The target was a sulfurtransferase of the TusA family from Corallincola, possibly a single domain of the full protein. The site lay where a helix meets strands and nearby loops, and it offered a mixture of hydrophobic and charged side chains. The binder was a nanobody (VHH) of 123 residues.

Target sequence: MTLQHDYFELDLKGRRCPQTLIASKLAMGKLNIGDVLVILLDDSSSASDILDYAHRRGFSVNTIEPQRGLALMAIEITISQESRFHV

Starting nanobody: QVQLVESGGGLVQAGGSLRLSCAASGAGSKFFQMTWFRQAPGKEREFVAAVDLIDGSTTYLPSVKGRFTISRDNAKNTVYLQMSSLKPEDTAVYYCGGSKRVGILDPKDYYYWGQGTQVTVSS

Predicted complex (target, then binder):
Amino acid sequence: MTLQHDYFELDLKGRRCPQTLIASKLAMGKLNIGDVLVILLDDSSSASDILDYAHRRGFSVNTIEPQRGLALMAIEITISQESRFHV
Amino acid sequence: QVQLVESGGGLVQAGGSLRLSCAASGAGSKFFQMTWFRQAPGKEREFVAAVDLIDGSTTYLPSVKGRFTISRDNAKNTVYLQMSSLKPEDTAVYYCGGSKRVGILDPKDYYYWGQGTQVTVSS
């Protein structure tokens, strides 16, 4: 009861850096500790940048295998501390 | 616990204007997108306009583009639909939907709904 985890999804297929990283940072900053963000991508450079950012924030990160017939990448991020947009 | 409350509906003559509001409150009322739908009698619920609450971008049903404007007030956790140049075919119950995903336009993919507000446009 003390922790409620909501799942959020950010679909960034068809987008490229820096738009993908900017959107990901904004989405992570909107979430509370324990919330989960799934980011859908089809750009490996964007995935690398987002993974790097999430790791630097200390968030838990998983990658999900592409679905059949699609060049789809999914990054699952668990928010483990509050956003530091202004720091 | 999530509550979405629409307001601002009413009766208006063709060519007139209305402004709808949808206020989100309660635990779990955080959304990535808020979306207006409408349902005319005997018809299925249809997409009208959406706003991405992360980056502010908007999407519109083609038949309302240029006449309707969706906007947000993050401090009030509220979205608006400014409706101008109203036509009798805009008559419907207007519903506000909330999504924890962006880019979702199919009403079947929404879990969070308001009760709706009636808009009636007379000729």

Residues are numbered sequentially along each chain, not by an antibody numbering scheme. All structures and binding effects described here were computed, and none was tested by experiment. Each candidate carried one change and was compared with the parent sequence, meaning the best design at that point.

The first candidate, F32N in CDR1, was scored against the starting nanobody, and its predicted binding was far worse. Binder F32 had rested against target F8, A27, K30, L31 and L37, a largely hydrophobic patch spanning strand and helix. With asparagine there, the complex could not be modeled reliably. A small polar amide was probably a poor substitute for a ring covering this greasy surface.

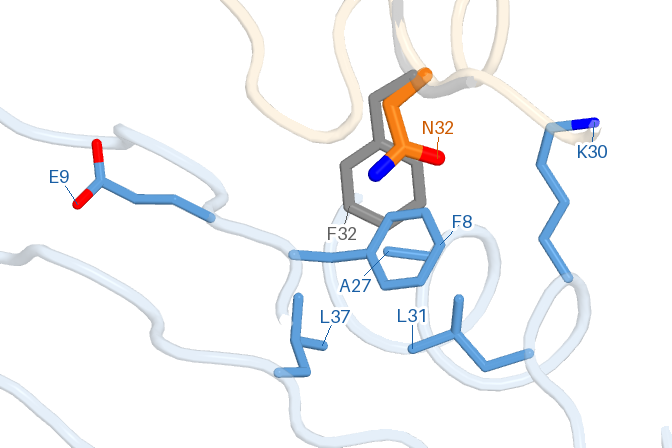
F32N laid onto the parent's pose near target F8, A27, L31 and L37, with the old side chain in gray, the new one in orange and target residues in blue. These views use one predicted model apiece and draw its polar contacts as dashes; some don't hold up in repeat predictions, and the text doesn't count them.

R101H, in CDR3, was predicted to leave the nanobody less able to bind the target. The arginine had lain against target E9, whereas the histidine candidate had no dependable placement. Histidine is shorter and mostly uncharged at neutral pH, which may have made it a poorer neighbor for a glutamate.

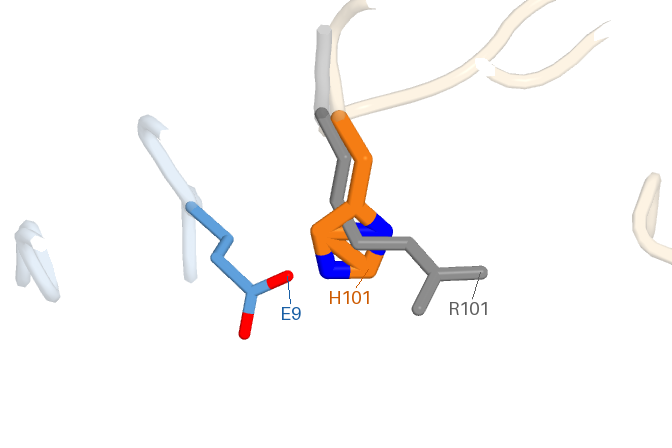
R101H beside target E9.

L53W, in CDR2, was likely to be neutral for binding, according to the prediction. The leucine had only grazed target K30, and the larger tryptophan made fuller contact with it. That extra contact brought no evident benefit, so the parent sequence kept its leucine.

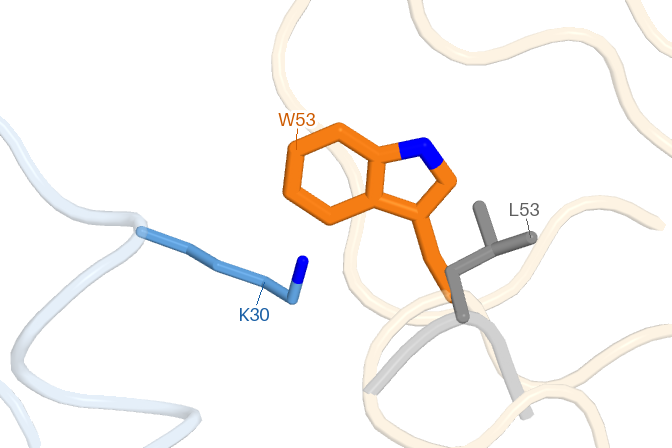
L53W beside target K30.

When F32Y was compared with the parent sequence, its computed binding was much poorer. The phenylalanine's fit against target F8, A27, K30, L31 and L37 gave way to an uncertain arrangement. Tyrosine adds only a hydroxyl to the ring, so the result suggested that this patch had little room for extra bulk or no partner for a buried polar group.

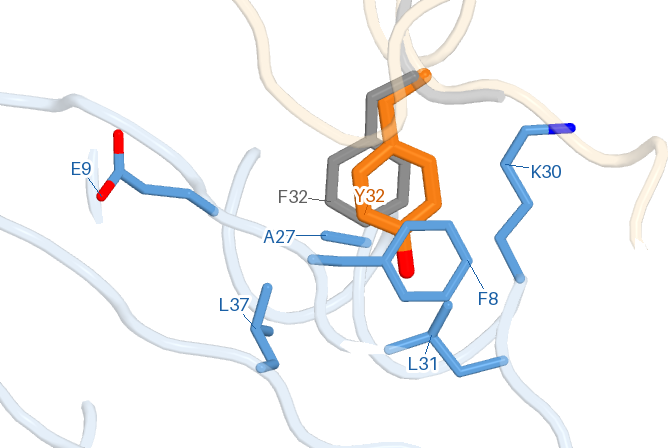
F32Y laid onto the parent's pose among target F8, A27, L31 and L37.

L53I was expected to make the nanobody a weaker binder. The leucine had made only glancing contact with target K30, yet the isoleucine candidate could not be positioned with confidence. So marginal a contact did not explain the loss. Branching close to the backbone may have disturbed the shape of CDR2.

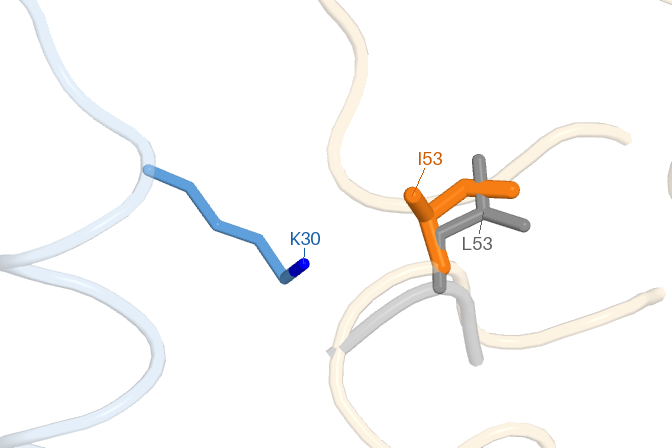
L53I near target K30.

R101M was predicted to be strongly detrimental to binding. The arginine's contact with target E9 was replaced by no trustworthy model of the interface. Methionine is long and flexible but neutral, so, together with histidine, it pointed to a need for positive charge beside this glutamate.

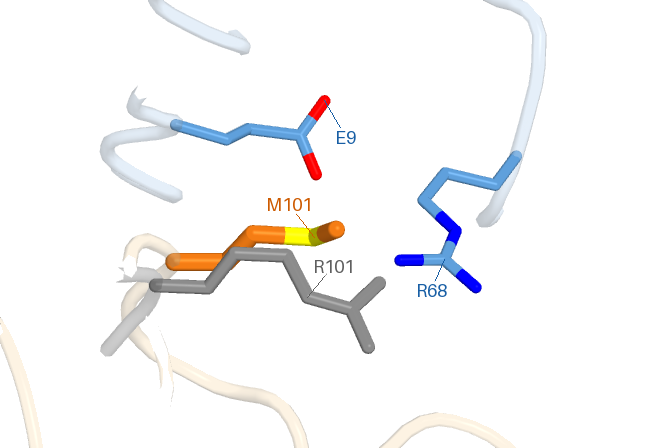
R101M with target E9 and R68.

The I54Y candidate, altered in CDR2, was judged far worse than the parent sequence in predicted binding. Binder I54 had sat against L26 and A27 on the target helix, and with tyrosine the docking became uncertain. An alanine lets a partner come close to a helix, and a long, rigid ring may have been too large for that close approach.

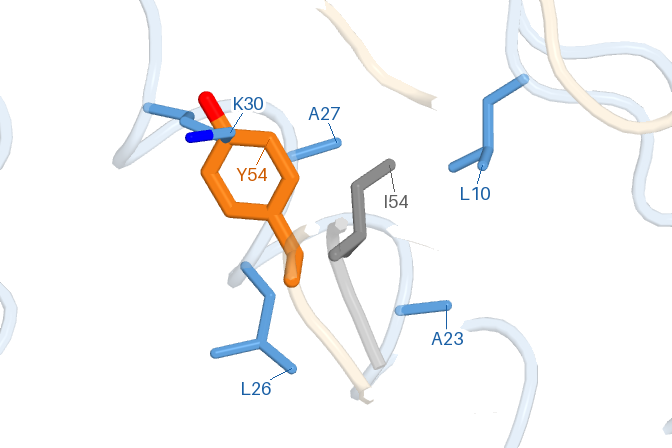
I54Y laid onto the parent's pose near target A23, L26, A27 and K30.

V102K, in CDR3, was predicted to reduce the nanobody's ability to bind. The valine had touched target L10, and the lysine kept that contact but brought a positive charge close to target R15. Repulsion between the two was a plausible cause of the decline.

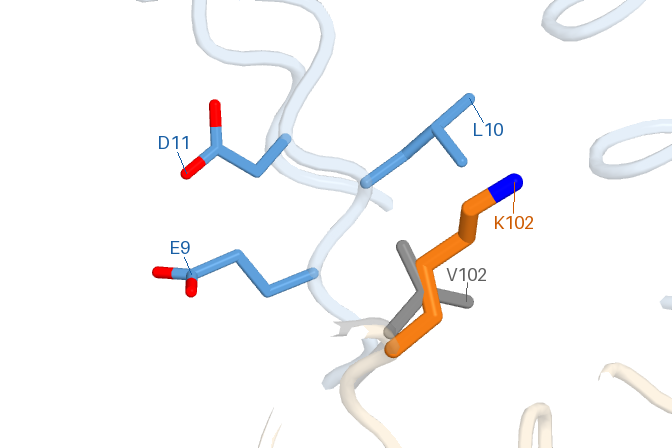
V102K with target E9, L10 and D11.

I54K was likely, on the modeling, to be very harmful to binding. Where isoleucine had met target L26 and A27, lysine produced no credible bound arrangement. The long side chain probably fitted the helix surface badly, and it also put a charge by hydrophobic residues and near target K30.

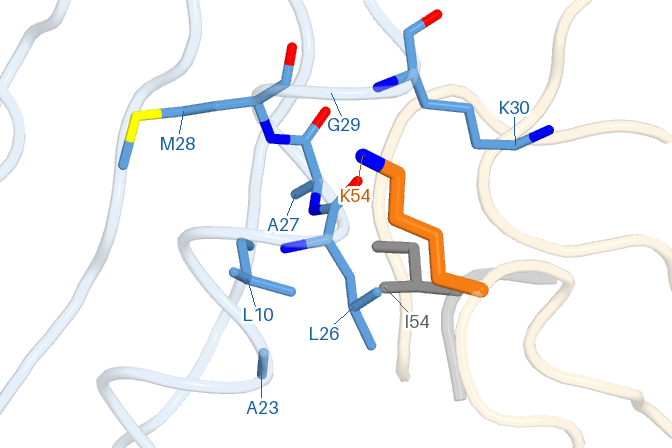
I54K laid onto the parent's pose near target A23, L26, A27 and K30.

Set against the parent sequence, F32L had far weaker predicted binding. The ring's contacts with target F8, A27, K30, L31 and L37 were not succeeded by any reliable fit for leucine. Since leucine is also hydrophobic, that property alone seemed insufficient, and the size and flat shape of phenylalanine probably mattered.

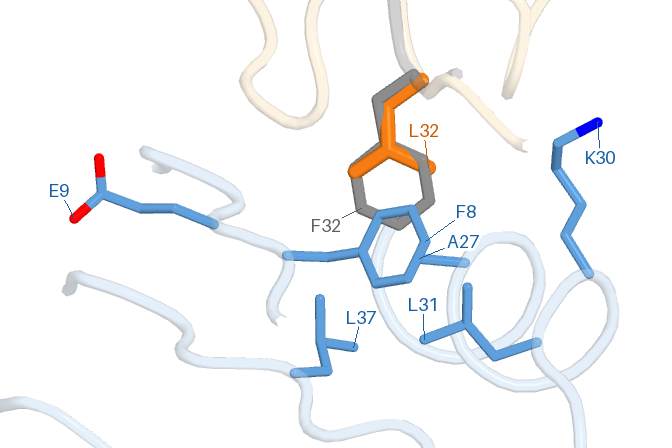
F32L among target F8, A27, L31 and L37.

R101K was predicted to leave the nanobody better able to bind the target. Like the arginine, the lysine lay against target E9, but it also formed a salt bridge with it. Both residues are positive, so the gain may have come from lysine presenting its charge in a better position. This candidate became the parent sequence.

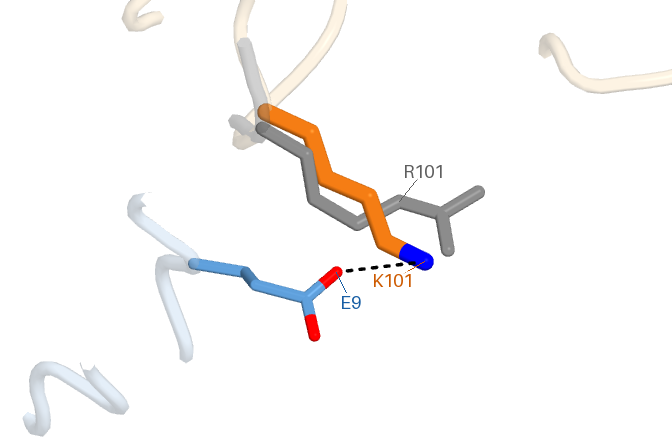
R101K beside target E9.

K30D, in CDR1, was expected to be severely detrimental to binding. Binder K30 had touched target F8, K30 and L31 and donated a hydrogen bond to the backbone of target K30. In the starting model it had also reached target N32 and formed a salt bridge with target D35. The aspartate candidate had no convincing placement, perhaps because a negative charge was unwelcome beside hydrophobic residues and near D35.

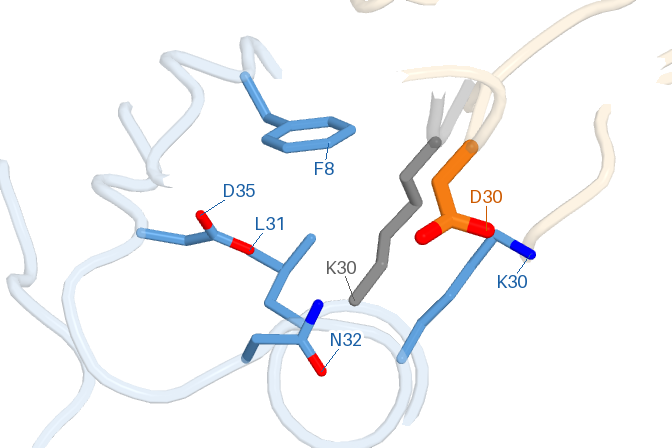
K30D with target F8, K30, L31, N32 and D35.

V102G was assessed against the parent sequence, and its modeled binding was worse. In this parent the valine lightly brushed target E9 and L10, while the glycine brushed only E9. Binder K100 also lost a contact with target Y7. Removing the side chain may have cost a little hydrophobic contact and loosened CDR3.

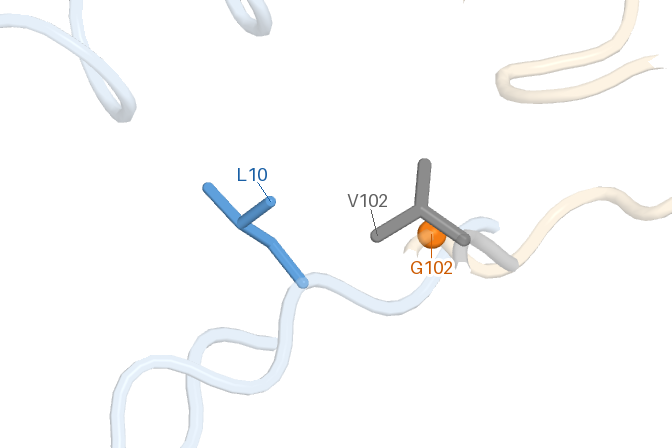
V102G beside target L10.

I54Q was predicted to make the nanobody far less able to bind. The isoleucine had been in contact with target L26, A27 and K30, but no dependable complex emerged with glutamine. Even without a charge or a ring, a longer, polar side chain appeared to suit this helix face poorly.

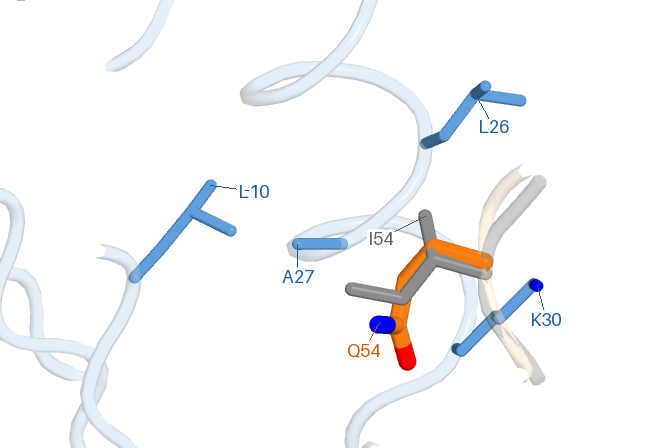
I54Q with target L10, L26, A27 and K30.

K30S, in the binder's CDR1, was computed to be beneficial for binding. The serine kept the contact with target F8 but gave up the lysine's contacts with target K30 and L31, including the backbone hydrogen bond. Binder K100 again lost touch with target Y7. These losses did not explain the gain, although removing a positive charge from beside target K30 may have helped. The change joined R101K in the parent sequence.

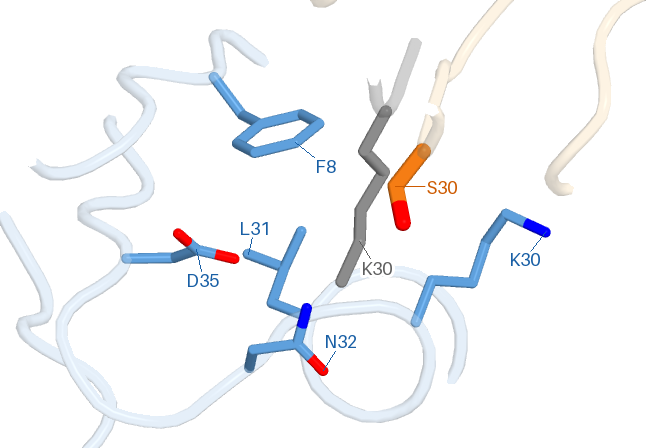
K30S with target F8, K30, L31, N32 and D35.

S30I was then scored against that serine-bearing parent, and its predicted binding was better. Serine had reached only target F8, whereas isoleucine also met target K30 and L31. Elsewhere, binder V102 settled against target L10. Isoleucine probably restored coverage of the hydrophobic patch without bringing back a charge, and it replaced serine in the parent sequence.

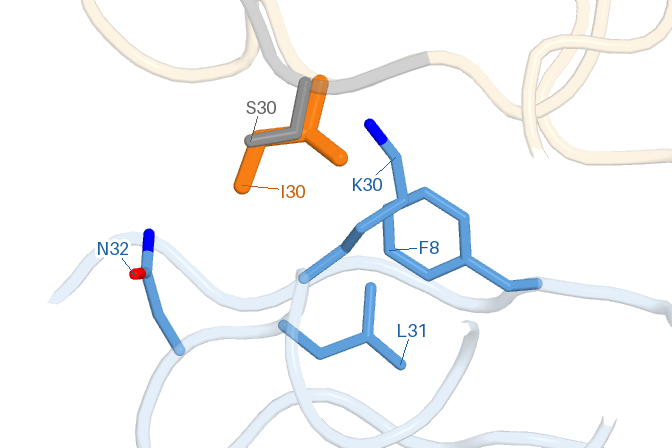
S30I with target F8, K30, L31 and N32.

F32P was expected to leave the nanobody much less able to bind. In this parent, binder F32 touched target F8, E9, A27, L31 and L37, and with proline the interface could not be resolved with confidence. Proline lacks the reach of the aromatic ring, and its constrained backbone may also have distorted CDR1.

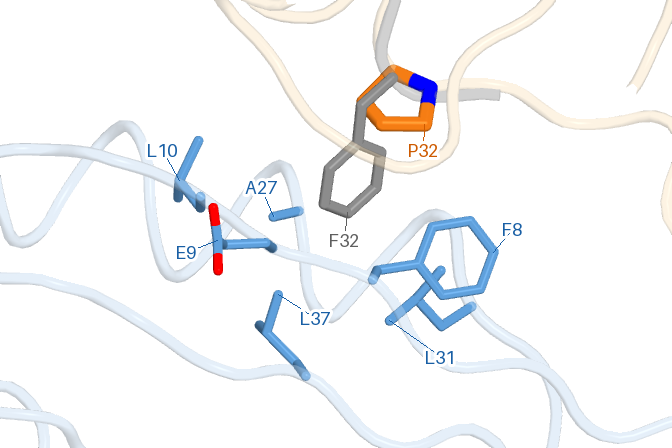
F32P laid onto the parent's pose near target F8, E9, A27, L31 and L37.

I54M was likely, by the calculation, to be strongly detrimental to binding. The isoleucine had lain against target A23, A27 and K30. Methionine kept A27 and K30 but exchanged A23 for L10, while binder V102 lost its own contact with L10. The longer side chain may have crowded out the valine. Because methionine is hydrophobic too, the compact, branched shape of isoleucine seemed to be what this position needed.

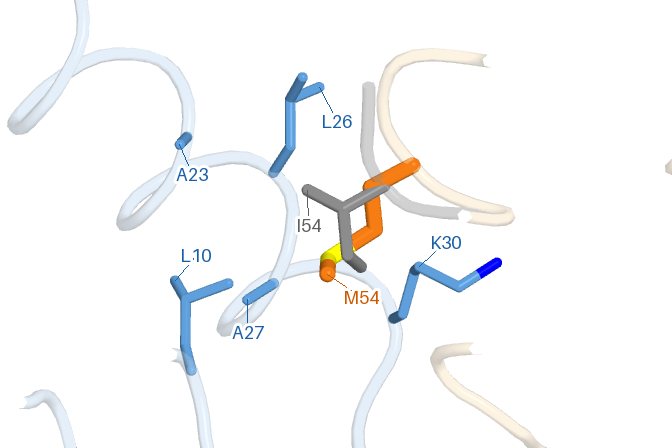
I54M with target L10, A23, L26, A27 and K30.

K100L, in CDR3, was judged far worse than the parent sequence in computed binding. The lysine had touched target D6 and F8 and formed a salt bridge with D6, while its backbone was hydrogen-bonded to the backbone of target E9. The leucine candidate could not be placed reliably. Leucine can make the same backbone bond in principle, so the missing charge was the more probable cause.

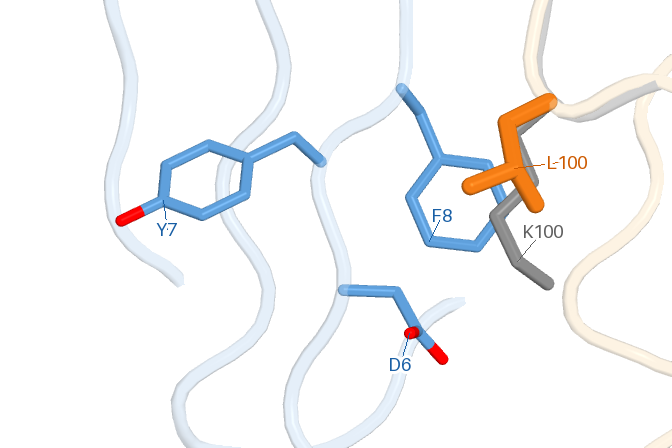
K100L laid onto the parent's pose near target D6, Y7 and F8.

The best design overall was the S30I candidate, which differed from the starting nanobody by K30I and R101K. Its predicted binding was far better than that of the start, though its modeled interface was only moderately confident.

Final nanobody: QVQLVESGGGLVQAGGSLRLSCAASGAGSIFFQMTWFRQAPGKEREFVAAVDLIDGSTTYLPSVKGRFTISRDNAKNTVYLQMSSLKPEDTAVYYCGGSKKVGILDPKDYYYWGQGTQVTVSS

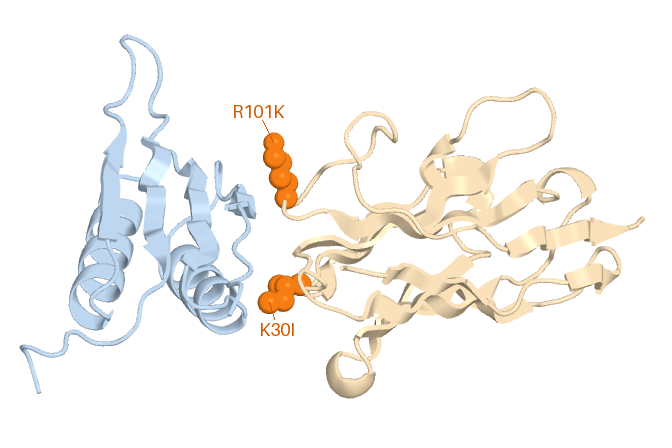
The whole final complex, with the target in pale blue, the nanobody in pale orange and the side chains that differ from the start as orange spheres.

Taken together, the predictions favored a closely fitted hydrophobic center. Binder F32 covered target F8, A27, L31 and L37, and binder I54 met the helix at A23, A27 and K30. Every replacement tried at either position was predicted to be far worse, even chemically similar ones, so the preference was for phenylalanine and isoleucine specifically. Binder position 30 favored an uncharged side chain, with isoleucine against target F8, K30 and L31 the best of those tried.

Along the target's acidic edge, the predictions favored positive charge: binder K100 paired with D6, and lysine at binder position 101 beside E9. The salt bridge first seen for K101 was absent from the final model, so that particular bond was less certain than the preference for lysine. Valine at binder position 102 suited target L10. Binder D55 formed a salt bridge with target R15 in the final model, but its importance was never tested.

The changes to avoid, on these predictions, were any reshaping of binder F32 or I54, neutral residues at binder positions 100 and 101, aspartate at 30, and lysine or glycine at 102. Binder position 53 accepted leucine or tryptophan about equally but disfavored isoleucine.